# Nanobody mutations against a Camellia sinensis ubiquitin fusion degradation protein

Target, ubiquitin fusion degradation protein from Camellia sinensis: MDNHDSYEQHYFCHHTDMPNLDNGDKIIMPLSSLDRLTSLKIDYPMLLETLNPKTGRVSHCGVLEFTAEEGNIYTPRWMMKNMGLEEGDVVLIKSASLPKGTYIKLQPHKKEFVELSNPKALLEAKLRNFSCLSTSDTIMLMHNNKKFYIDVVQTKPGFVISVIETDCEVDFAIPLDCTEPENQFDRRL

Starting nanobody, numbered sequentially along the chain: QVQLQESGGGLVQAGGSLRLSCAASGNIYSIYPAGWYRQAPGKEREFVAGILESRDIEYADSVKGRFTISRDNAKNTVYLQMNSLKPEDTAVYYCAVMLIHRDDVGPRGFYWGQGTQVTVSS

Modelled complex:
């Protein structure tokens, strides 16, 4: 059972071709959800969870906009795939709480990412599209029409953190294309 | 589908002990990382203890030396032994796991347990 002032609501879940939606973990909700979240005193910036009632799978999310038609949300395609959601499926949106992160260790797949002129500044800008990070996740960042894949190797505290309005210390591990191929396979076992 | 079954909570006097368990049901291939979070009324959910895929174990500073996390791979179950309990340990404890179901293809899924109340009276 959730604490006092919790949010819980079912929606029909959809994807869309809006480019900035797929670049993070934020969803688009209807305007009525803003009214209800405000009345429950759940403050901006909001951390929510998406739960697939069929599987029990969870993703954590923020809110990008309150412009969806009533009864519907729009989610990143990667989130729908990870959660086993199909277009039009019912999803449960709940208020969420995660510890604020203090440390992130990231491993780019390609050394090209760390050779950019200011990779920390780019990462900082792109992480505004994310509400949480988990160890063992791979995130994708789009820059100059190139996709950069980055593994989350370590977080603190624990293995899932909020990155909303946080000053996380960020380290980079040696890029995957400079390490032995066995490391990639072992992450799945 | 996948369900997490948490047990072992309840009311206990300060200085006492409880053992929480979280069993993942279903046809599970892997259950990592796995651990425990807790949330007291009016507070943010906080990390308590976790076992990473590397088998590294992490504890929150507030519980080090009092709590022990362990796992039984054959049962897909994670345990939290809580000793020397204090009133400030009072919270709802949530199991958190990332797992791969044998019937699924694709990336590891994240799951929360339903929560179990732990109340430590002074």
């Amino acid at each position: 059972m959730d604490n006092h002032d919790s949010y819980e609501q079912h929606y029909f879940c959809h994807h869309t071709d809006m480019p900035n939606l797929d670049n993070g973990d934020k969803i688009i909700m209807p305007l009525s959800s803003l009214d209800r979240l405000t009345s429950l005193k759940i403050d901006y910036p909001m951390l929510l969870e998406t739960l697939n009632p069929k599987t029990g799978r969870v993703s954590h999310c923020g809110v990008l906009e309150f412009t969806a038609e009533e009864g519907n949300i729009y989610t990143p395609r990667w989130m729908m795939k990870n959660m086993g959601l199909e277009e039009g499926d019912v999803v449960l949106i709940k208020s969420a709480s995660l510890p604020k992160g203090t440390y992130i260790k990231l491993q780019p797949h390609k050394k090209e990412f760390v050779e950019l002129s200011n990779p920390k500044a780019l990462l900082e800008a792109k992480l505004r599209n994310f509400s949480c990070l988990s160890t063992s996740d791979t995130i994708m960042l789009m820059h100059n029409n190139k996709k950069f894949y980055i593994d989350v190797v370590q977080t603190k505290p624990g293995f899932v953190i909020s990155v909303i309005e946080t000053d996380c210390e960020v380290d980079f591990a040696i890029p995957l294309d400079c390490t032995e191929p066995e490391n990639q396979f072992d992450r799945r076992l | 589908q996948v369900q997490l079954q948490e047990s072992g909570g309840g009311l206990v006097q300060a200085g006492g002990s409880l053992r929480l368990s979280c069993a993942a049901s279903g046809n599970i291939y892997s259950i990592y990382p796995a651990g425990w979070y807790r949330q007291a009324p009016g507070k943010e959910r906080e990390f308590v203890a976790g076992i990473l895929e590397s088998r590294d174990i992490e504890y929150a500073d507030s519980v080090k030396g009092r709590f022990t996390i362990s796992r039984d791979n054959a049962k897909n179950t994670v345990y939290l032994q809580m000793n020397s309990l204090k009133p400030e340990d009072t919270a709802v404890y949530y199991c958190a796991v990332m797992l791969i179901h044998r019937d699924d293809v694709g990336p590891r899924g994240f799951y929360w347990g339903q929560g179990t109340q732990v109340t430590v009276s002074s």

All structures and binding effects here are computational predictions, not experimental measurements.

## Round 1: Y29S + P107I

Y29S + P107I ranks worse than the starting design. In CDR1, Ser29 gives up Tyr29's packing against target Leu189. In CDR3, Pro107 rests on the target's helical Asn82, whereas Ile107 only grazes it and Arg57. The pose shifts, and neither mutation can be blamed alone.

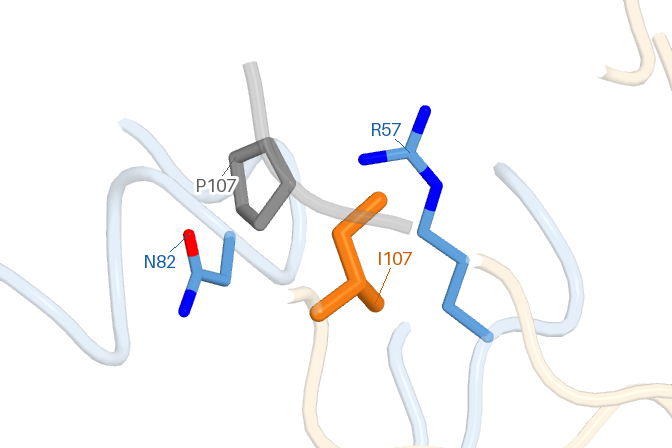
P107I near target Arg57 and Asn82, with the old binder overlaid on the new pose (old side chain gray, new orange, target residues blue). Here and below, any dashes link polar atoms that lie close in one sampled model; the discussion ignores those that don't recur across predictions.

## Round 2: D56E + R108K

With D56E + R108K, predicted affinity increases, and both mutations are kept. Each preserves its charge. CDR2 position 56 has no steady target contact either way, while CDR3 position 108 goes from brushing target Asn82 to brushing Ser136. Binder Phe110 gains packing on target Phe159, which may help, although Tyr29 leaves target Leu189.

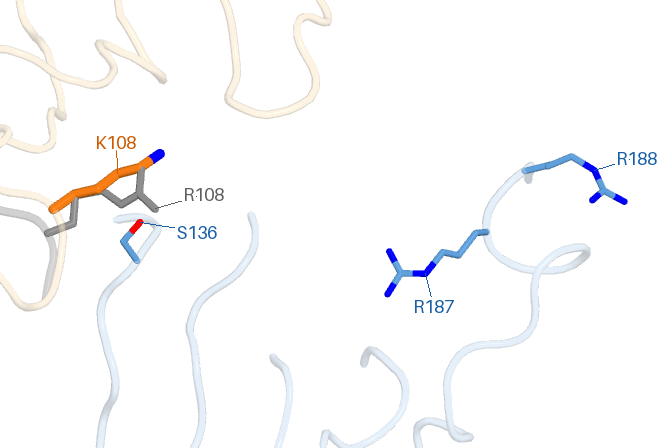
R108K with target Ser136, Arg187 and Arg188.

## Round 3: D104V + F110I

This CDR3 pair, D104V + F110I, underperforms the best design so far in silico. Uncharged Val104 cannot replace Asp104's salt bridge to target Arg57. Ile110 keeps the backbone hydrogen bond to target Val58 but loses the phenyl ring's packing on Val58, His60, Phe159 and Val160. Either loss could matter, and the pose also moves.

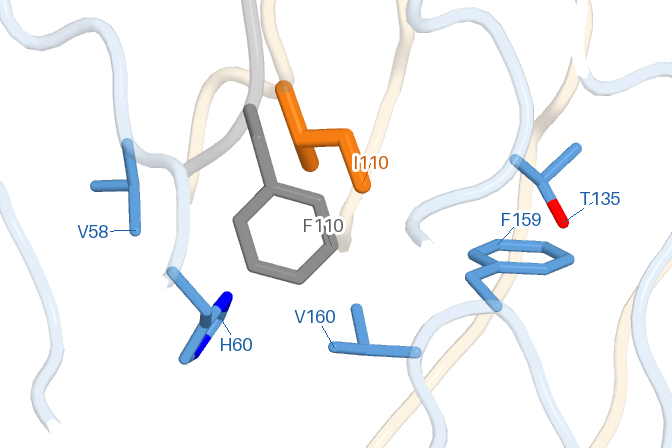
F110I with target Val58, His60, Thr135, Phe159 and Val160.

## Round 4: P33A + F110L

P33A + F110L ranks about the same and is not kept. CDR1 Ala33 packs on target Phe159 as the proline does. Leu110 retains the backbone bond and packing at target Val58, but not the ring's wider reach. In a shifted pose, binder Tyr32 gains a hydrogen bond to the target Val153 backbone, possibly offsetting that loss.

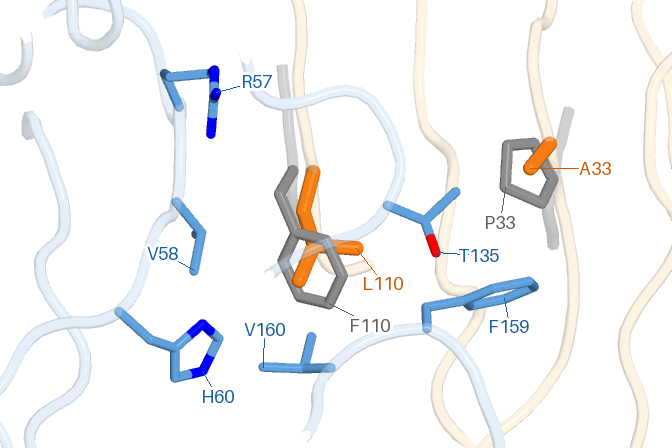
F110L and P33A with target Arg57, Val58, His60, Thr135, Phe159 and Val160.

## Round 5: E58Y + F110N

Predicted affinity decreases sharply with E58Y + F110N, and no reliable pose emerges. The pair removes the CDR2 glutamate that hydrogen-bonds to the target Gly158 backbone and replaces Phe110's ring with a small polar amide. Asparagine probably suits the greasy patch around target Val58 and Val160 poorly, but its effect is not isolated.

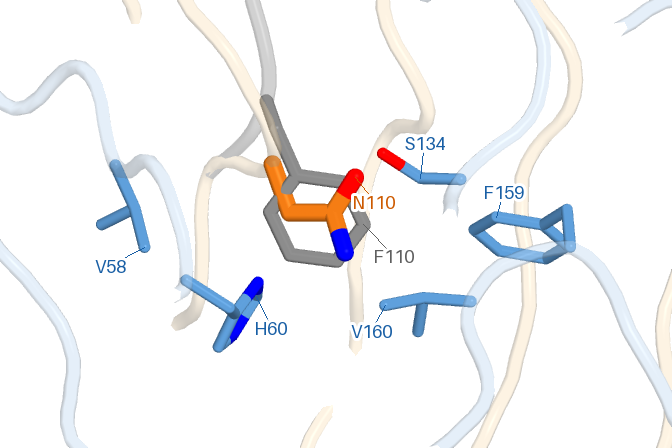
F110N overlaid on the earlier design's pose, with target Val58, His60, Ser134, Phe159 and Val160.

## Round 6: P33Y + F110W

P33Y + F110W ranks far worse, leaving the binding geometry uncertain. Binder Pro33 and Phe110 both pack on target Phe159, and both replacements are bulkier. Crowding around that ring is a plausible cause, though an untested one.

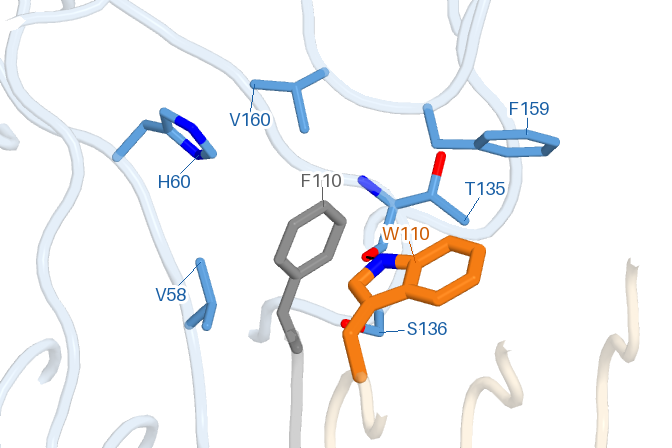
F110W with target Val58, His60, Thr135, Ser136, Phe159 and Val160.

## Round 7: E58Y + F110Y

E58Y + F110Y is predicted to destabilize the complex severely, again without a dependable pose. Tyr110 adds only a hydroxyl to the original ring, which could be costly if buried. However, this round shares E58Y with round 5, so losing the glutamate's bond to target Gly158 might explain both results.

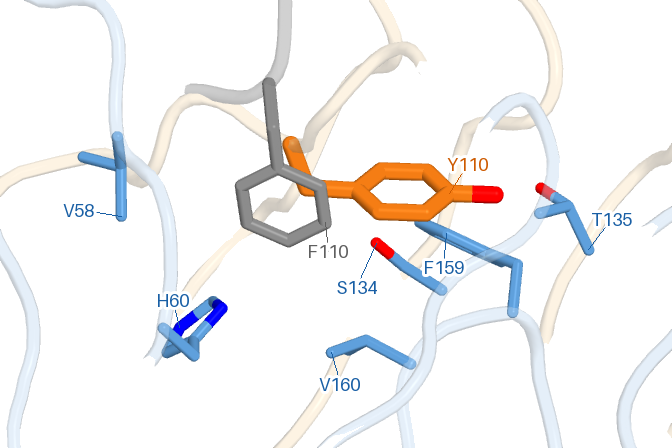
F110Y overlaid on the earlier design's pose, with target Val58, His60, Ser134, Thr135, Phe159 and Val160.

## Round 8: A34I

On its own, A34I underperforms by a wide margin in silico. This CDR1 position only skims target Phe159 with either side chain. Yet the pose shifts: framework Tyr37 loses its packing on target Val160, and Pro107 loses its contacts with target Arg57 and Asn82. The branched side chain may disturb how the neighboring binder residues sit.

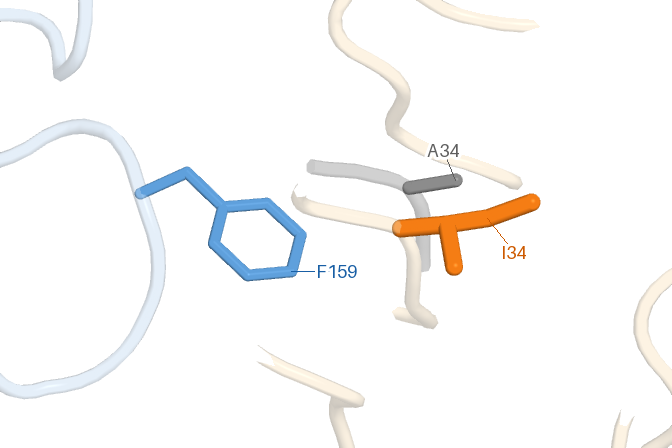
A34I beside target Phe159.

## Round 9: M98W

M98W leaves predicted affinity essentially unchanged and is not adopted. CDR3 Met98 lightly touches target Thr135 and Ser136, whereas the larger indole packs on Ser134 and Asp137. Extra contact with these polar residues apparently brings little benefit.

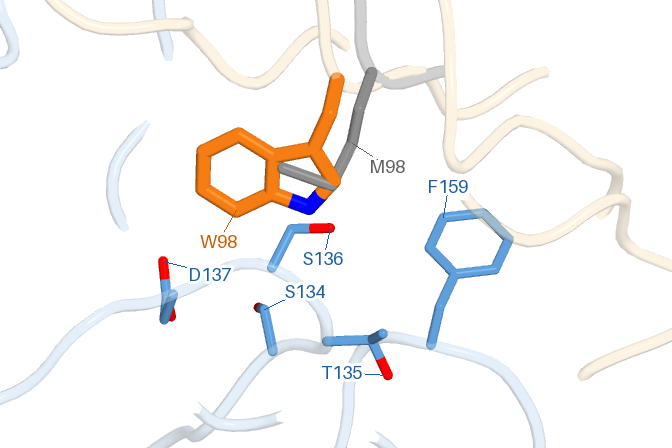
M98W with target Ser134, Thr135, Ser136, Asp137 and Phe159.

## Round 10: P33A

P33A alone is predicted to stabilize the complex and joins the best design so far. Ala33 makes less contact with target Phe159 than the proline, so the gain probably comes from the shifted pose. Binder Tyr32 bonds to the target Val153 backbone, Glu44 packs on target Ser97, and Leu52 on target Gln154, while Tyr37 releases target Pro99 and Val160.

Round 4 makes this mutation in the same parent without a gain, suggesting that F110L cancels its benefit.

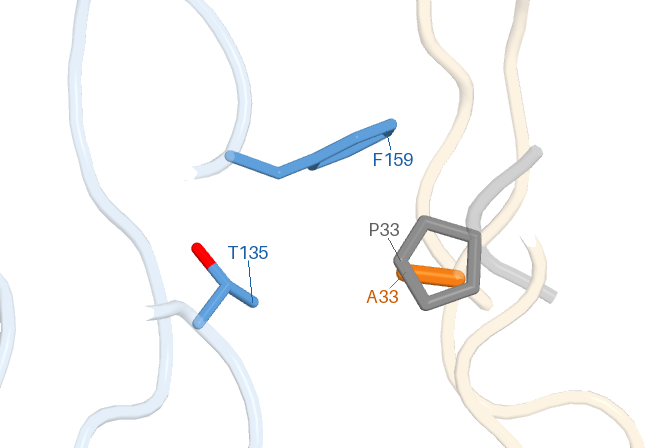
P33A with target Thr135 and Phe159.

## Round 11: G109S + Y111L

A large decrease in predicted affinity follows G109S + Y111L in CDR3. Tyr111 lies against target Gly56 and Arg57, an exposed strand surface suited to a flat ring, while Leu111 finds no lasting contact. Ser109 merely brushes target Arg57 and Asn82, much as the glycine brushes Arg57. The lost ring is a likely cause, though replacing glycine could also strain the loop.

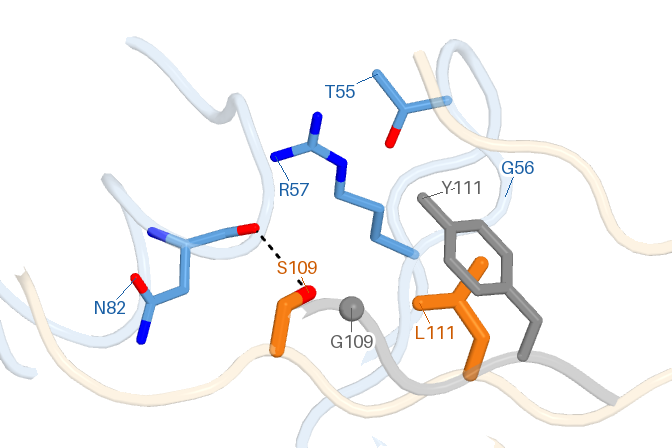
Y111L and G109S with target Thr55, Gly56, Arg57 and Asn82.

## Round 12: Y32D + A96W

Y32D + A96W ranks much worse and yields no trustworthy pose. Aspartate removes the CDR1 tyrosine that packs on target Ser136 and Val153 and bonds to the latter's backbone. Tryptophan adds considerable bulk where CDR3 Ala96 already meets target Phe159. Lost packing, crowding or both could be responsible.

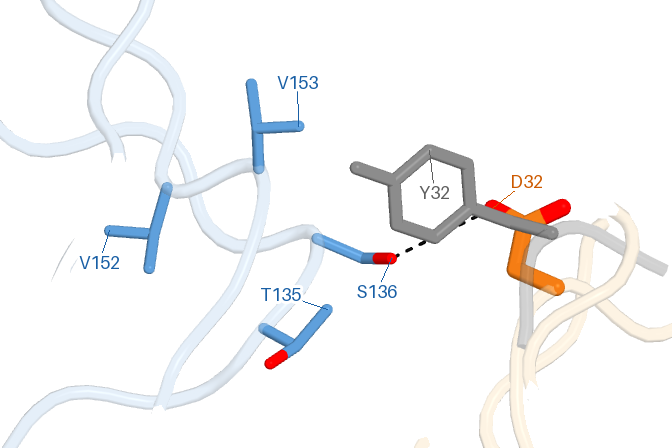
Y32D with target Thr135, Ser136, Val152 and Val153.

## Round 13: I100R + P107I

I100R + P107I outperforms the best design so far in silico, and both CDR3 mutations carry forward. Ile100 grazes target Arg187, while Arg100 has no stable contact. Ile107 keeps the proline's packing on target Lys81 but drops Asn82. The gain may be indirect, since binder His101 now packs on target Arg57 and Tyr111 hydrogen-bonds to it.

P107I also appears in the worse-ranked round 1, so its value may depend on its partner mutation or the pose.

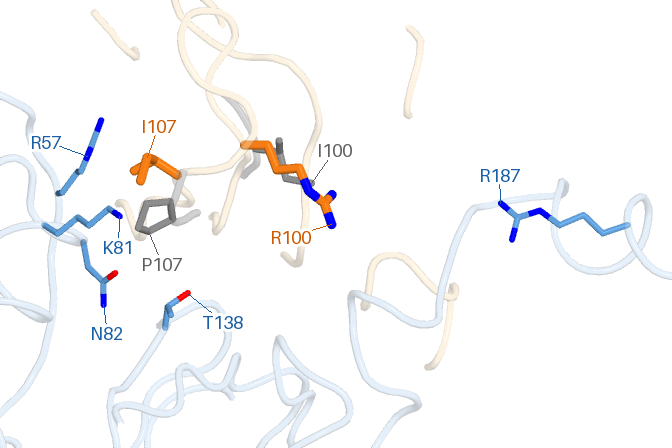
P107I and I100R with target Arg57, Lys81, Asn82, Thr138 and Arg187.

## Round 14: Y32R + F110L

Predicted affinity decreases with Y32R + F110L. Flexible Arg32 only skims target Ser136, where the tyrosine ring packs. Leu110 holds the backbone bond and packing at target Val58 but loses Val160. This fits the earlier hint that leucine covers the patch less well than phenylalanine, although Y32R may contribute.

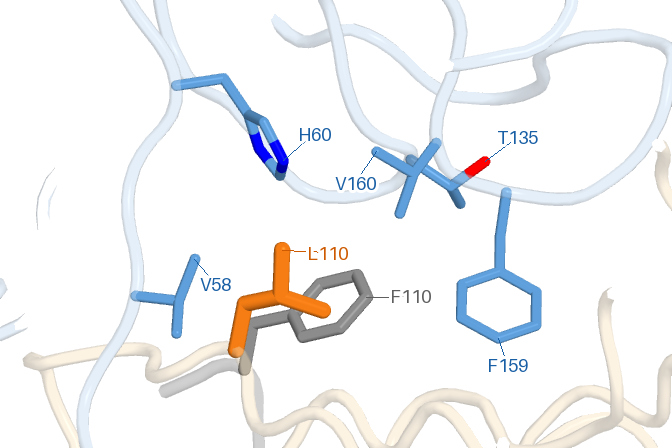
F110L with target Val58, His60, Thr135, Phe159 and Val160.

## Round 15: L52F + M98L

L52F + M98L performs about equally in silico, so neither is kept. CDR2 Phe52 extends the leucine's contact with target Gln154 to Thr135 and Phe159. Leu98 matches the methionine's packing, now on target Thr135, Ser136 and Phe159. Framework Phe47 loses its contact with target Phe159, so one ring may simply be substituting for another.

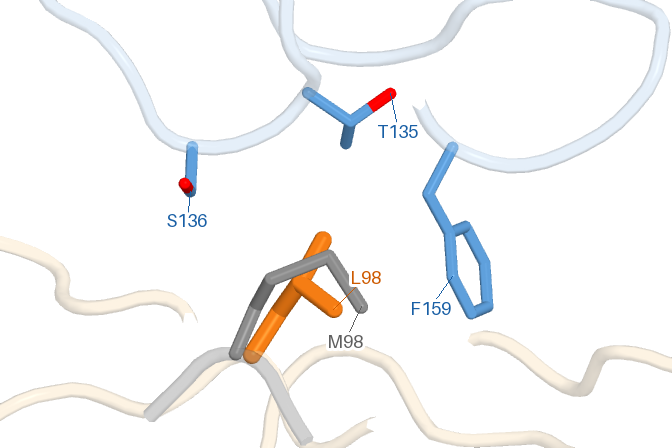
M98L with target Thr135, Ser136 and Phe159.

## Round 16: A34R

A34R ranks worse and is dropped. Like alanine, the arginine has only marginal contact with target Phe159. Binder Phe47 loses its packing on that residue, although Phe110 gains target His60. Together with A34I, this suggests that larger side chains at position 34 disturb their surroundings without adding useful contact.

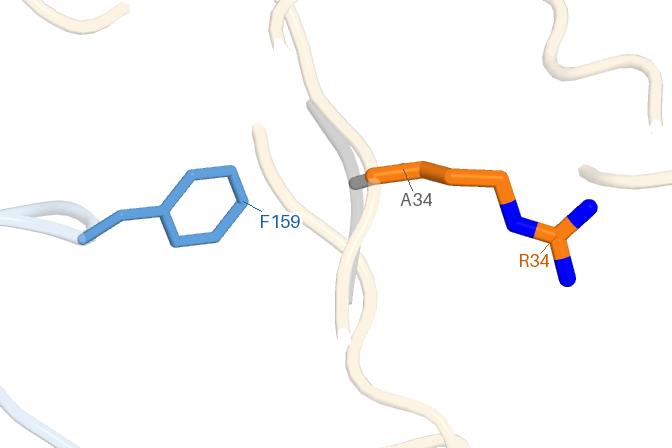
A34R beside target Phe159.

## The best design and what the target wants

The best design comes from round 13 and carries P33A + D56E + I100R + P107I + R108K. It ranks far better than the start, with a confidently predicted interface.

Final sequence: QVQLQESGGGLVQAGGSLRLSCAASGNIYSIYAAGWYRQAPGKEREFVAGILESREIEYADSVKGRFTISRDNAKNTVYLQMNSLKPEDTAVYYCAVMLRHRDDVGIKGFYWGQGTQVTVSS

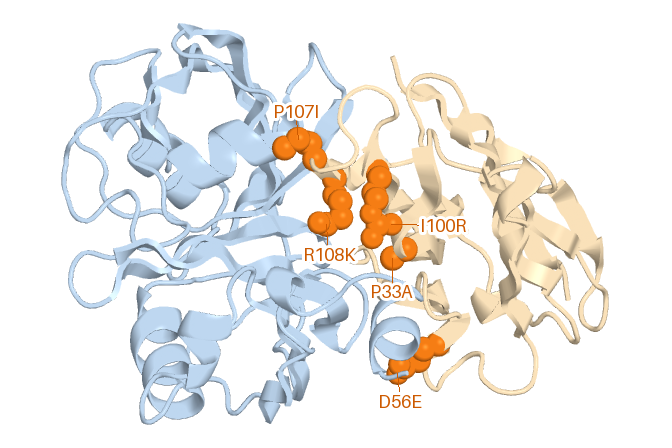
The whole final complex, with the target pale blue, the binder pale orange and side chains that differ from the start as orange spheres.

The predictions favor a close, largely hydrophobic fit around the target's Phe159 loop, supplied by binder Tyr37, Phe47, Ala96 and Met98. Alanine is preferred at binder positions 33 and 34, while position 98 appears tolerant of other hydrophobic residues.

Along the target strand from Gly56 to Val58, they favor aromatic side chains. Binder Phe110 pairs its backbone with Val58 and covers Val58 and Val160. Binder Tyr111 packs on and hydrogen-bonds to Arg57, and Trp112 packs on Val58 and bonds to target Glu49. No variant replacing Phe110 ranks better, though each includes another mutation.

Elsewhere, the final model places binder Tyr32 against target Ser136 and bonds binder Glu58 to the target Gly158 backbone. It also shows salt bridges from binder Glu56 to target Lys156 and from binder Lys108 to target Asp151, neither evident when those mutations first enter.

The predictions argue against enlarging binder position 34. More tentatively, because the evidence comes from paired mutations, they discourage bulk at 33 or 96, tyrosine at 58, and removing the rings at 32, 110 or 111.